# Mutating an antibody Fv against immunity protein 74

The target is immunity protein 74 of a polymorphic toxin system from Pseudomonadota, possibly a single domain of it: MTYTVLMVSRGEIVLSDGKRTVRAPGEALSSGVDNGPAFVVYVDSMKYVEPQGDGETIDNATREAVISAITDYFLSRRTTVDFES

The starting Fv, numbered sequentially along each chain: VH: EVQLVESGPALVKPTQTLTLTCSFSGFSITTGYDKASWIRQPPGKALEWLALINLYSDLDYITYSSSLKTRLTISKDTSKSQVVLTMTNMDPVDTATYYCARSQLIGPSFIFGMDLWGRGTLVTVSS VL: QPVLTQPPSASGTPGQRVTISCSGSSSNIEKNDVSWYQQVPGTAPKLLIYGNNNRASGVPDRFSGSKSATSASLAISGLQSEDEADYYCAAKDRSLRREIVFGGGTKLTVL

Predicted starting complex, target first:
């Protein structure tokens, strides 16, 4: 399955694979003197959301696909992202 | 099998700049999430984390220990599978074993951890 | 002075259960995963526990981790002489720009 980033806000990223939609909570970060990441995603809080979901926690296969899609999204924009629980 | 090997001088004089290299062997870039850290340990004392850099792209994701950030520079050369730490203005209190460690997302839940450590290299700072 | 506080020593006899505490704050342990590292004297540290309570590959079932609020705990049941080592907790700290902080370490002696 392949997820595409639909939206990035200060507090979340929304993704879809054409069948289900995932909300990945996170935090936009300011650039620091040490080249920190532009965003941090909270991987244990990612959920399937409407219209096809109702807030259930994503499975491990979806987690892997979402992490990959988010990483590629930020790299294509010449920035980095980190993942926390 | 991935291995990490630290290299650098065993002896440094006060005020000199220390340069340490962490070389990855058996390394295959597979996930795009790997990071490298430097950690030091003075003889008989606790571990102290120094810096972290990502390994998975030509972009730099870097974090430094806030107490040491003015003395530290970390960089990478992905073509050589190397990470380099530079620490300026060395002092005898900086005598320690210096380790490099790989961080990655571990297990089916993809959780962060420093899961592979080098053997360490002792750096003595003395006149 | 380490950001995370551990007792400097702990001890037990073979077969006993020992716990090692790690006290932090809302900016580290409360909001971020805790990992634990074992260091046998003269060797490099190795990952023991990650994600608060997950054992690293090859780590025996007698090692377990837990977290509550701003504190974490490493428990070793069925203590064995080979468990004699230094133990360190670690976590990211959000007030320190997400740098990694270690505890001061606990020297475990098996009596």
């Amino acid at each position: 399955m392949t997820y595409t980033v639909l939206m990035v806000s200060r507090g979340e990223i929304v993704l879809s694979d054409g069948k289900r939609t995932v909300r990945a909570p996170g935090e936009a970060l300011s650039s620091g003197v040490d080249n920190g990441p532009a965003f941090v995603v909270y991987v244990d809080s990612m959920k399937y959301v409407e219209p096809q979901g109702d807030g259930e926690t994503i499975d491990n296969a979806t987690r892997e696909a979402v992490i990959s899609a988010i990483t590629d999204y930020f790299l294509s924009r010449r920035t980095t992202v980190d993942f926390e629980s | 099998e991935v291995q990490l090997v630290e290299s650098g001088p065993a002896l440094v004089k006060p005020t000199q700049t220390l340069t340490l290299t962490c070389s990855f062997s058996g390394f295959s870039i597979t996930t795009g999430y790997d990071k490298a850290s430097w950690i030091r340990q003075p003889p008989g004392k606790a571990l102290e984390w120094l810096a972290l850099i990502n390994l998975y792209s030509d972009l730099d994701y870097i974090t430094y220990s806030s107490s040491l950030k003015t003395r530290l520079t970390i960089s990478k050369d992905t073509s050589k599978s190397q990470v380099v730490l530079t620490m300026t203005n060395m002092d005898p209190v900086d005598t320690a074993t210096y380790y490099c460690a790989r961080s990655q997302l571990i297990g089916p839940s993809f959780i962060f951890g420093m899961d592979l450590w080098g053997r360490g290299t002792l750096v003595t700072v003395s006149s | 002075q380490p950001v995370l506080t551990q007792p400097p020593s702990a001890s037990g006899t073979p077969g006993q259960r020992v716990t090692i505490s790690c006290s932090g704050s809302s900016s580290n342990i409360e909001k971020n995963d805790v990992s634990w590292y074992q260091q046998v004297p003269g060797t490099a540290p190795k990952l023991l526990i990650y994600g608060n309570n997950n054992r690293a590959s090859g780590v025996p079932d007698r090692f377990s981790g837990s977290k509550s609020a701003t504190s974490a705990s490493l428990a070793i049941s069925g203590l064995q002489s080979e468990d004699e080592a230094d133990y360190y907790c670690a976590a990211k700290d959000r007030s320190l720009r997400r740098e990694i902080v270690f505890g001061g370490g606990t020297k475990l002696t098996v009596l």

All structures and binding effects here are computed rather than measured, and they may be mistaken.

## 1. Heavy 108

Would heavy P108→N compromise the Fv's hold on the target? Unlikely; the predicted hold stays about the same. This CDR-H3 proline only grazes target N60, while asparagine rests against it and forms a hydrogen bond. An exposed hydrogen bond may gain little over one to water. The starting sequence remains the working design.

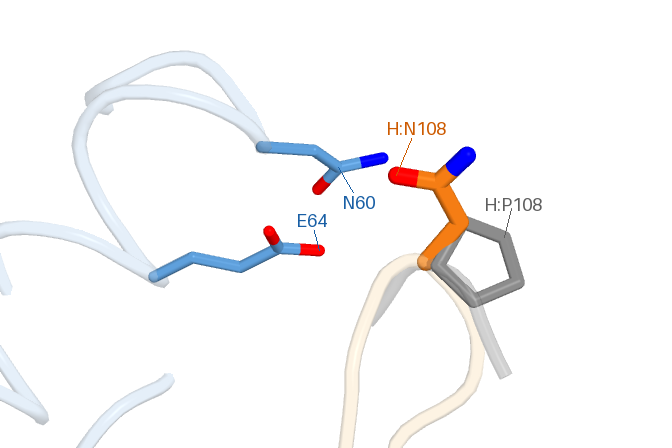
Heavy P108→N beside target N60 and E64, with the old side chain gray, the new one orange and target residues blue. The close-ups each come from a single predicted structure, whose polar contacts are dashed; the text counts only contacts that most of the models share.

## 2. Heavy 33 and 56, light 94

Does the heavy Y33→L/heavy Y56→N/light R94→S variant outperform the working design? No, it is predicted to underperform. Originally, heavy Y33 in CDR-H1 lies on target helix residues I67 and T71, and heavy Y56 in CDR-H2 hydrogen-bonds to the backbone of target V81. Light R94 in CDR-L3 meets target Y42 and pairs with E84. Shortening all three plausibly removes too much, but the variant cannot be placed reliably, so its contacts are unknown.

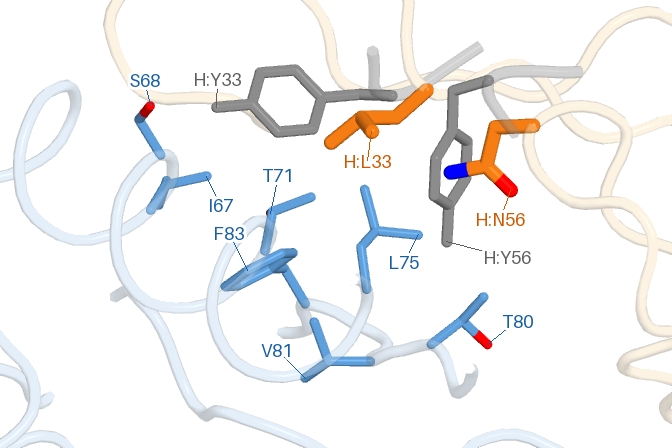
Heavy Y33→L and Y56→N near target I67, T71 and V81.

## 3. Heavy 56, 60 and 105

Is binding preserved in the heavy Y56→R/D60→N/L105→D variant? No, predicted binding is reduced. Heavy D60 in CDR-H2 only brushes target N35 and T80, and heavy L105 in CDR-H3 has no stable partner. The pose is again uncertain. Both this variant and the last replace heavy Y56, which hints at its value without isolating it.

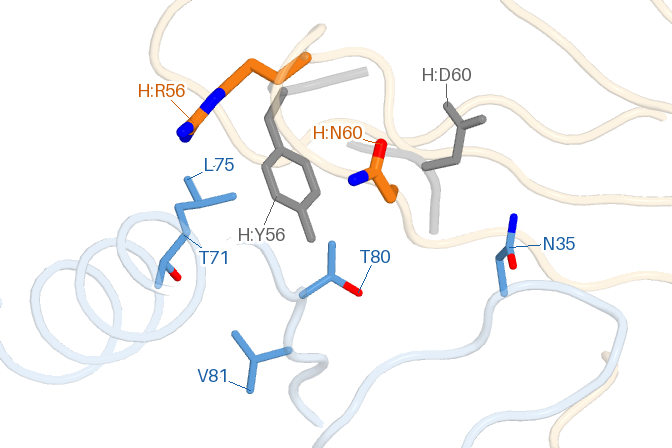
Heavy Y56→R and D60→N near target N35, T80 and V81, with the variant overlaid on the earlier design's pose.

## 4. Heavy 58, 61 and 109

Could heavy D58→E/Y61→N/S109→H boost binding? Yes, the predicted gain is large, and this becomes the working design. In CDR-H2, heavy N61 keeps the tyrosine's hydrogen bond to target D82 and its contacts with P37 and T80, but leaves G36. Heavy E58 just reaches target L75, and heavy H109 loses the serine's faint contact with target R63.

Elsewhere, light D33 no longer sits near the like-charged target D44, though light K92 loses its salt bridge to target D82. A compact polar residue may fit position 61 better, but no mutation can take sole credit.

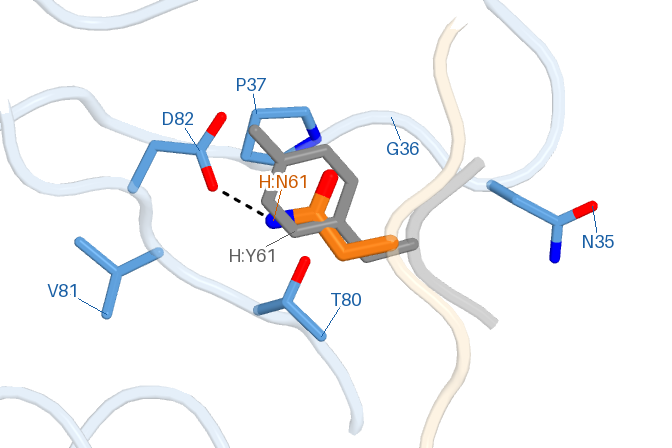
Heavy Y61→N among target G36, P37, T80 and D82.

## 5. Heavy 61, light 33

If heavy N61→Y/light D33→R were made, would binding suffer? Yes, it is predicted to, so the working design stands. The tyrosine regains its former contacts. In CDR-L1, the arginine trades a hydrogen bond with target S85 for packing there and a salt bridge to target D44. These apparent gains do not explain the loss, and either mutation could be responsible.

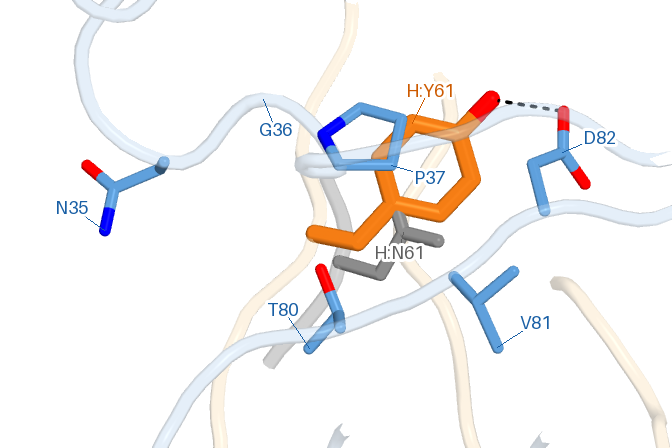
Heavy N61→Y among target G36, P37, T80 and D82.

## 6. Heavy 110, light 32

Would heavy F110→I/light N32→S compromise the hold? Unlikely; it is predicted to tighten, and both mutations are carried forward. The CDR-H3 phenylalanine touches target V43, R63 and I67, whereas isoleucine keeps only R63. Light S32 gives up a marginal contact with target E84. Meanwhile heavy L105 settles against target F83, so the smaller residues may let CDR-H3 seat differently.

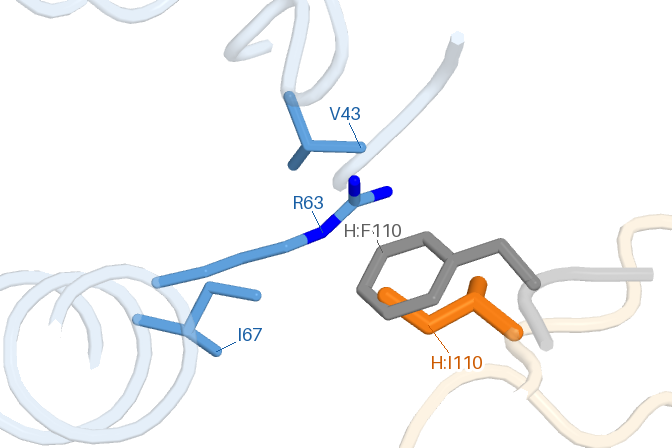
Heavy F110→I beside target V43, R63 and I67.

## 7. Heavy 108, light 92

Does the heavy P108→H/light K92→N variant outperform the working design? No, it falls far behind in the prediction. Histidine, like proline, only skims target N60. Light K92 in CDR-L3 now forms a salt bridge with target E84, which neutral asparagine hardly reaches. The links from heavy N61 to target D82 and light R94 to target E27 also disappear. Losing positive charge beside these acidic strands is the likelier cause.

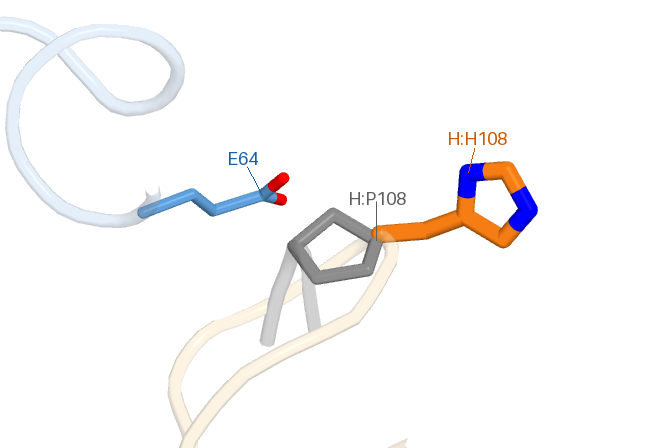
Heavy P108→H near target E64.

## 8. Heavy 112

Is binding preserved in the heavy F112→W variant? Yes, it is essentially preserved in the model, and phenylalanine stays. That CDR-H3 ring lies against target V43, E84 and S85, while the larger tryptophan finds no lasting contact. Neighbours may compensate: heavy I110 reaches target V43 and F83, and heavy P108 gains a backbone hydrogen bond with target R63.

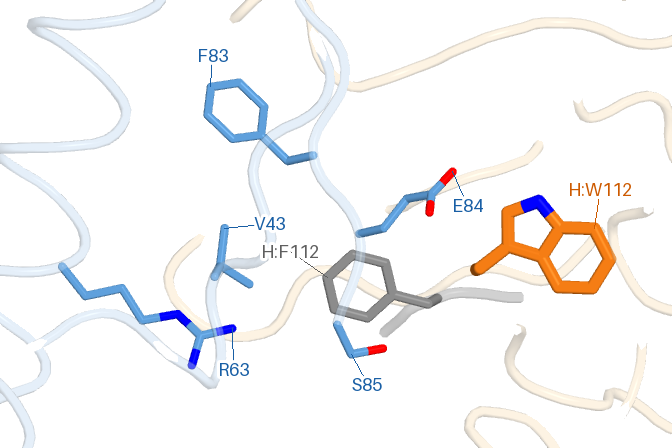
Heavy F112→W near target V43, F83, E84 and S85.

## 9. Light 33

Could light D33→Y boost binding? No, it likely reduces it, and aspartate is kept. Tyrosine hydrogen-bonds to target D44 and leans on S85, replacing the aspartate's hydrogen bond to S85. However, light R94 shifts from target E27 and Y42 to E84, and heavy Y33 leaves target I67. Bulk here may disturb the wider interface, which would also fit the arginine in variant 5.

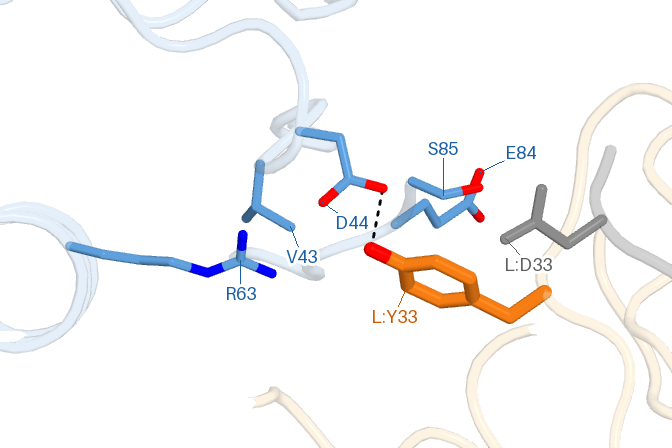
Light D33→Y near target D44, E84 and S85.

## 10. Heavy 57

If heavy S57→G were made, would binding suffer? No, it is expected to hold steady, and the working design is unchanged. This CDR-H2 serine makes only glancing contact with target L75 and glycine makes none, so the side chain seems to contribute little.

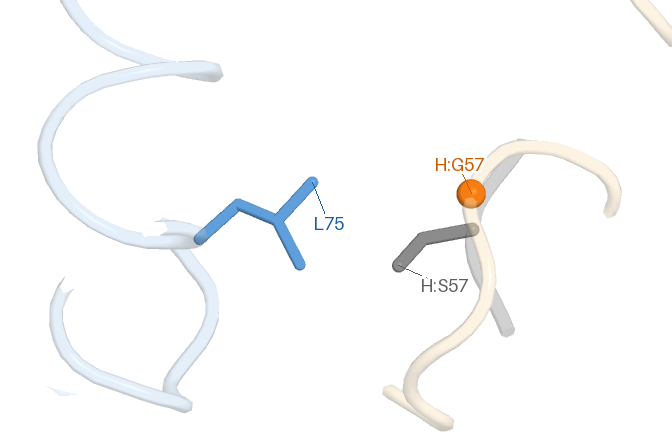
Heavy S57→G near target L75.

## 11. Heavy 35, 110 and 112

Would heavy K35→R/I110→F/F112→H compromise the hold? Yes, the predicted loss is large. In CDR-H1, arginine keeps the lysine's salt bridge to target D82 and adds a hydrogen bond to the F83 backbone, but heavy N61 loses its bond to D82. Heavy F110 touches target R63 just as isoleucine does. Heavy H112 retains only target S85, leaving V43 and E84. Crowding at D82 or a more polar ring at 112 could each contribute.

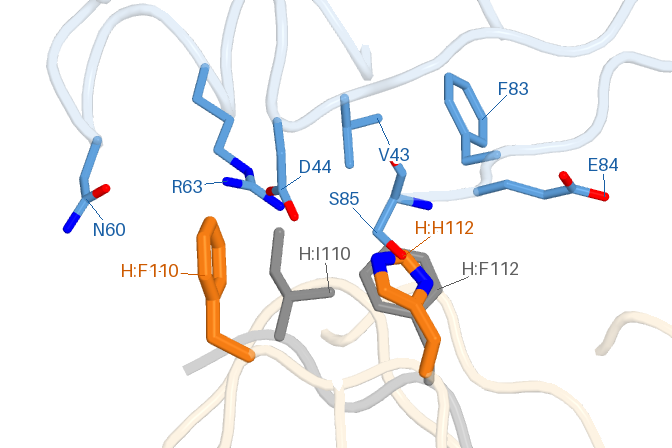
Heavy F112→H and I110→F near target V43, R63, E84 and S85.

## 12. Heavy 106

Does the heavy I106→P variant outperform the working design? No, predicted performance is on par, and isoleucine stays. Neither residue engages the target consistently from this CDR-H3 position. Light R97 loses contact with target V33, apparently at little cost.

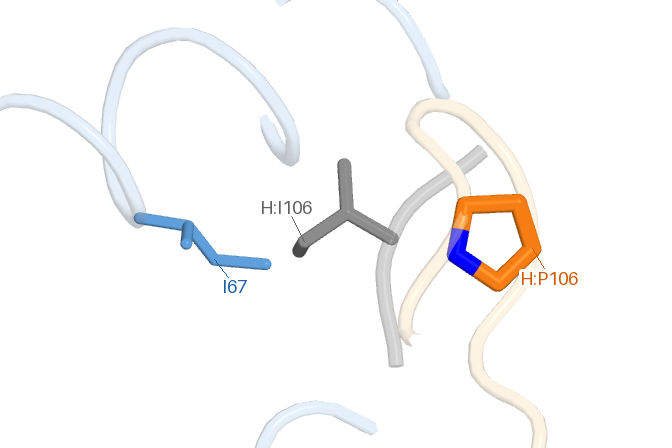
Heavy I106→P near target I67.

## 13. Heavy 105

Is binding preserved in the heavy L105→V variant? It is predicted to be preserved and improved, making this the working design. Valine gives up the leucine's contact with target F83, and neighbouring heavy I106 takes it over. The shorter, branched side chain may help the loop present I106 to that hydrophobic ring. Here the credit belongs to one mutation.

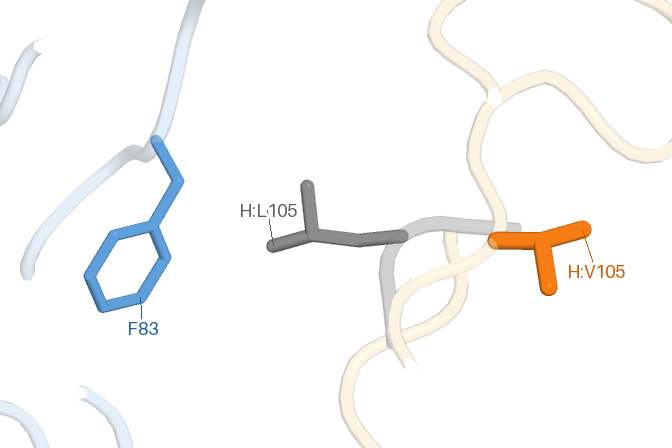
Heavy L105→V near target F83.

## 14. Heavy 59 and 108, light 98

Could heavy L59→W/heavy P108→Y/light R98→K boost binding? No, predicted binding drops sharply. Heavy L59 in CDR-H2 nestles against target L75, R78 and T79, where tryptophan may be too large, while heavy P108 is peripheral. Light R98 in CDR-L3 bridges target E27 and E84 and hydrogen-bonds to Y42, a network lysine would struggle to span. With no dependable pose for the variant, these explanations remain tentative.

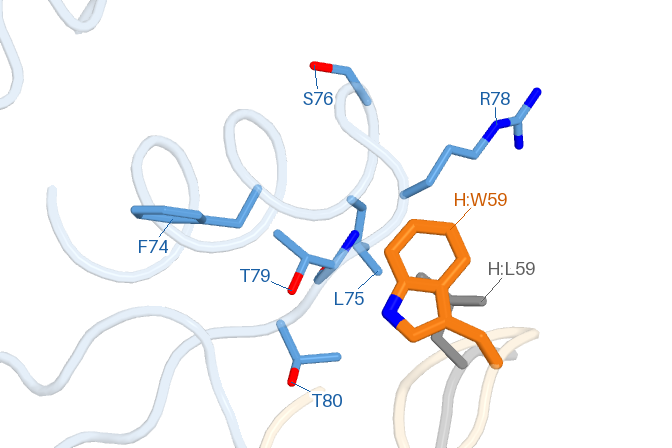
Heavy L59→W beside target L75, R78 and T79.

## 15. Heavy 112

If heavy F112→R were made, would binding suffer? Yes, the model says it would. Phenylalanine now covers target V43, F83, E84 and S85. Arginine holds none of them, despite the nearby acid, and heavy I110 slips off target R63. Since tryptophan was tolerated, the position seems to prefer a large hydrophobic ring to a charge.

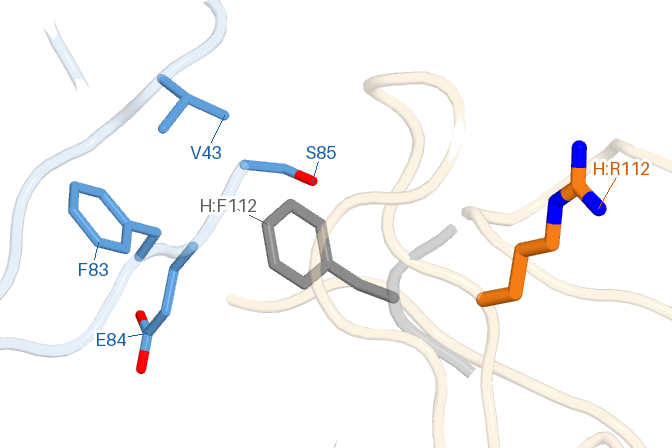
Heavy F112→R near target V43, F83, E84 and S85.

## 16. Heavy 57 and 110, light 33

Would heavy S57→G/heavy I110→V/light D33→S compromise the hold? Unlikely; it probably stays the same, and the mutations are not kept. Glycine again drops the faint contact with target L75. Valine still meets target R63, serine still hydrogen-bonds to target S85, and light K92 gains a salt bridge to target D82. Small substitutes appear able to do the same jobs.

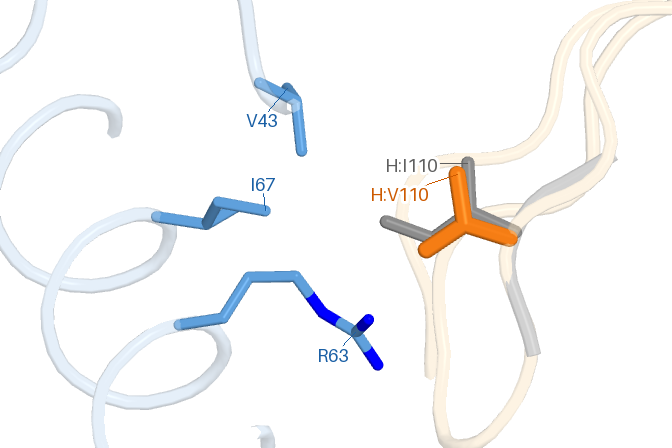
Heavy I110→V near target V43, R63 and I67.

## 17. Heavy 35 and 106, light 98

Does the heavy K35→Q/heavy I106→F/light R98→Y variant outperform the working design? No, it is predicted to bind far more weakly. Glutamine loses the salt bridge to target D82. Heavy F106 keeps target I67 but exchanges F83 for S68. Light Y98 touches target L29, P37 and D82 and hydrogen-bonds to E84, yet forfeits the salt bridges to E27 and E84. The new packing probably cannot repay the removal of two positive charges.

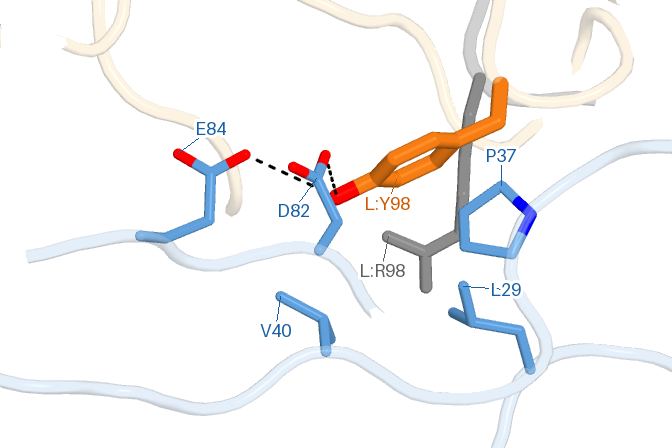
Light R98→Y near target L29, P37, D82 and E84, with the old binder overlaid on the new pose.

## What the predictions favor

The best design is variant 13, which carries heavy D58→E/Y61→N/L105→V/S109→H/F110→I and light N32→S. It has a confidently modelled interface and is predicted to bind far better than the start.

Its sequence: VH: EVQLVESGPALVKPTQTLTLTCSFSGFSITTGYDKASWIRQPPGKALEWLALINLYSELDNITYSSSLKTRLTISKDTSKSQVVLTMTNMDPVDTATYYCARSQVIGPHIIFGMDLWGRGTLVTVSS VL: QPVLTQPPSASGTPGQRVTISCSGSSSNIEKSDVSWYQQVPGTAPKLLIYGNNNRASGVPDRFSGSKSATSASLAISGLQSEDEADYYCAAKDRSLRREIVFGGGTKLTVL

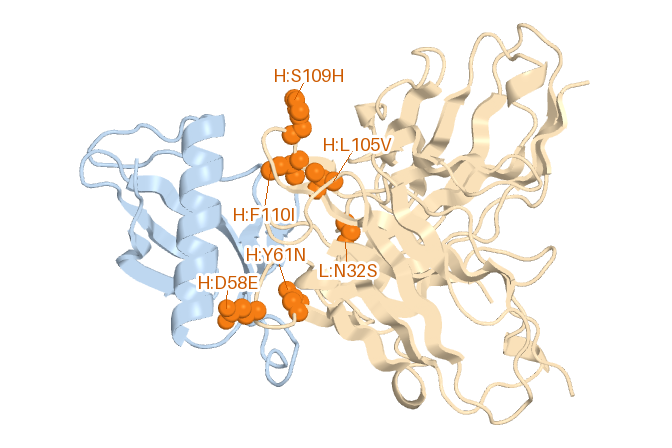
The final complex, with the target pale blue, the binder pale orange and side chains that differ from the start as orange spheres.

The predictions favor positive charge facing the target's acidic strands: heavy K35 at D82, light K92 at E84, light R94 at E27, and light R98 at both E27 and E84. The two arginines also hydrogen-bond to target Y42. Every variant altering one of these four fares worse, though always with other mutations present.

Hydrophobic contacts supply much of the rest. Heavy Y33 and L59 lie along the target helix from I67 to L75, heavy I106 meets target I67 and F83, and heavy F112 covers target V43 and F83. Heavy I62 adds a backbone hydrogen bond with target N35.

Elsewhere, compact side chains are favored: valine at heavy 105 and, less certainly, asparagine at heavy 61 for target D82, isoleucine or valine at heavy 110 for target R63, and aspartate or serine at light 33 for target S85. The predictions argue against bulk at light 33, a positive charge at heavy 112, and trading the salt bridges for extra packing.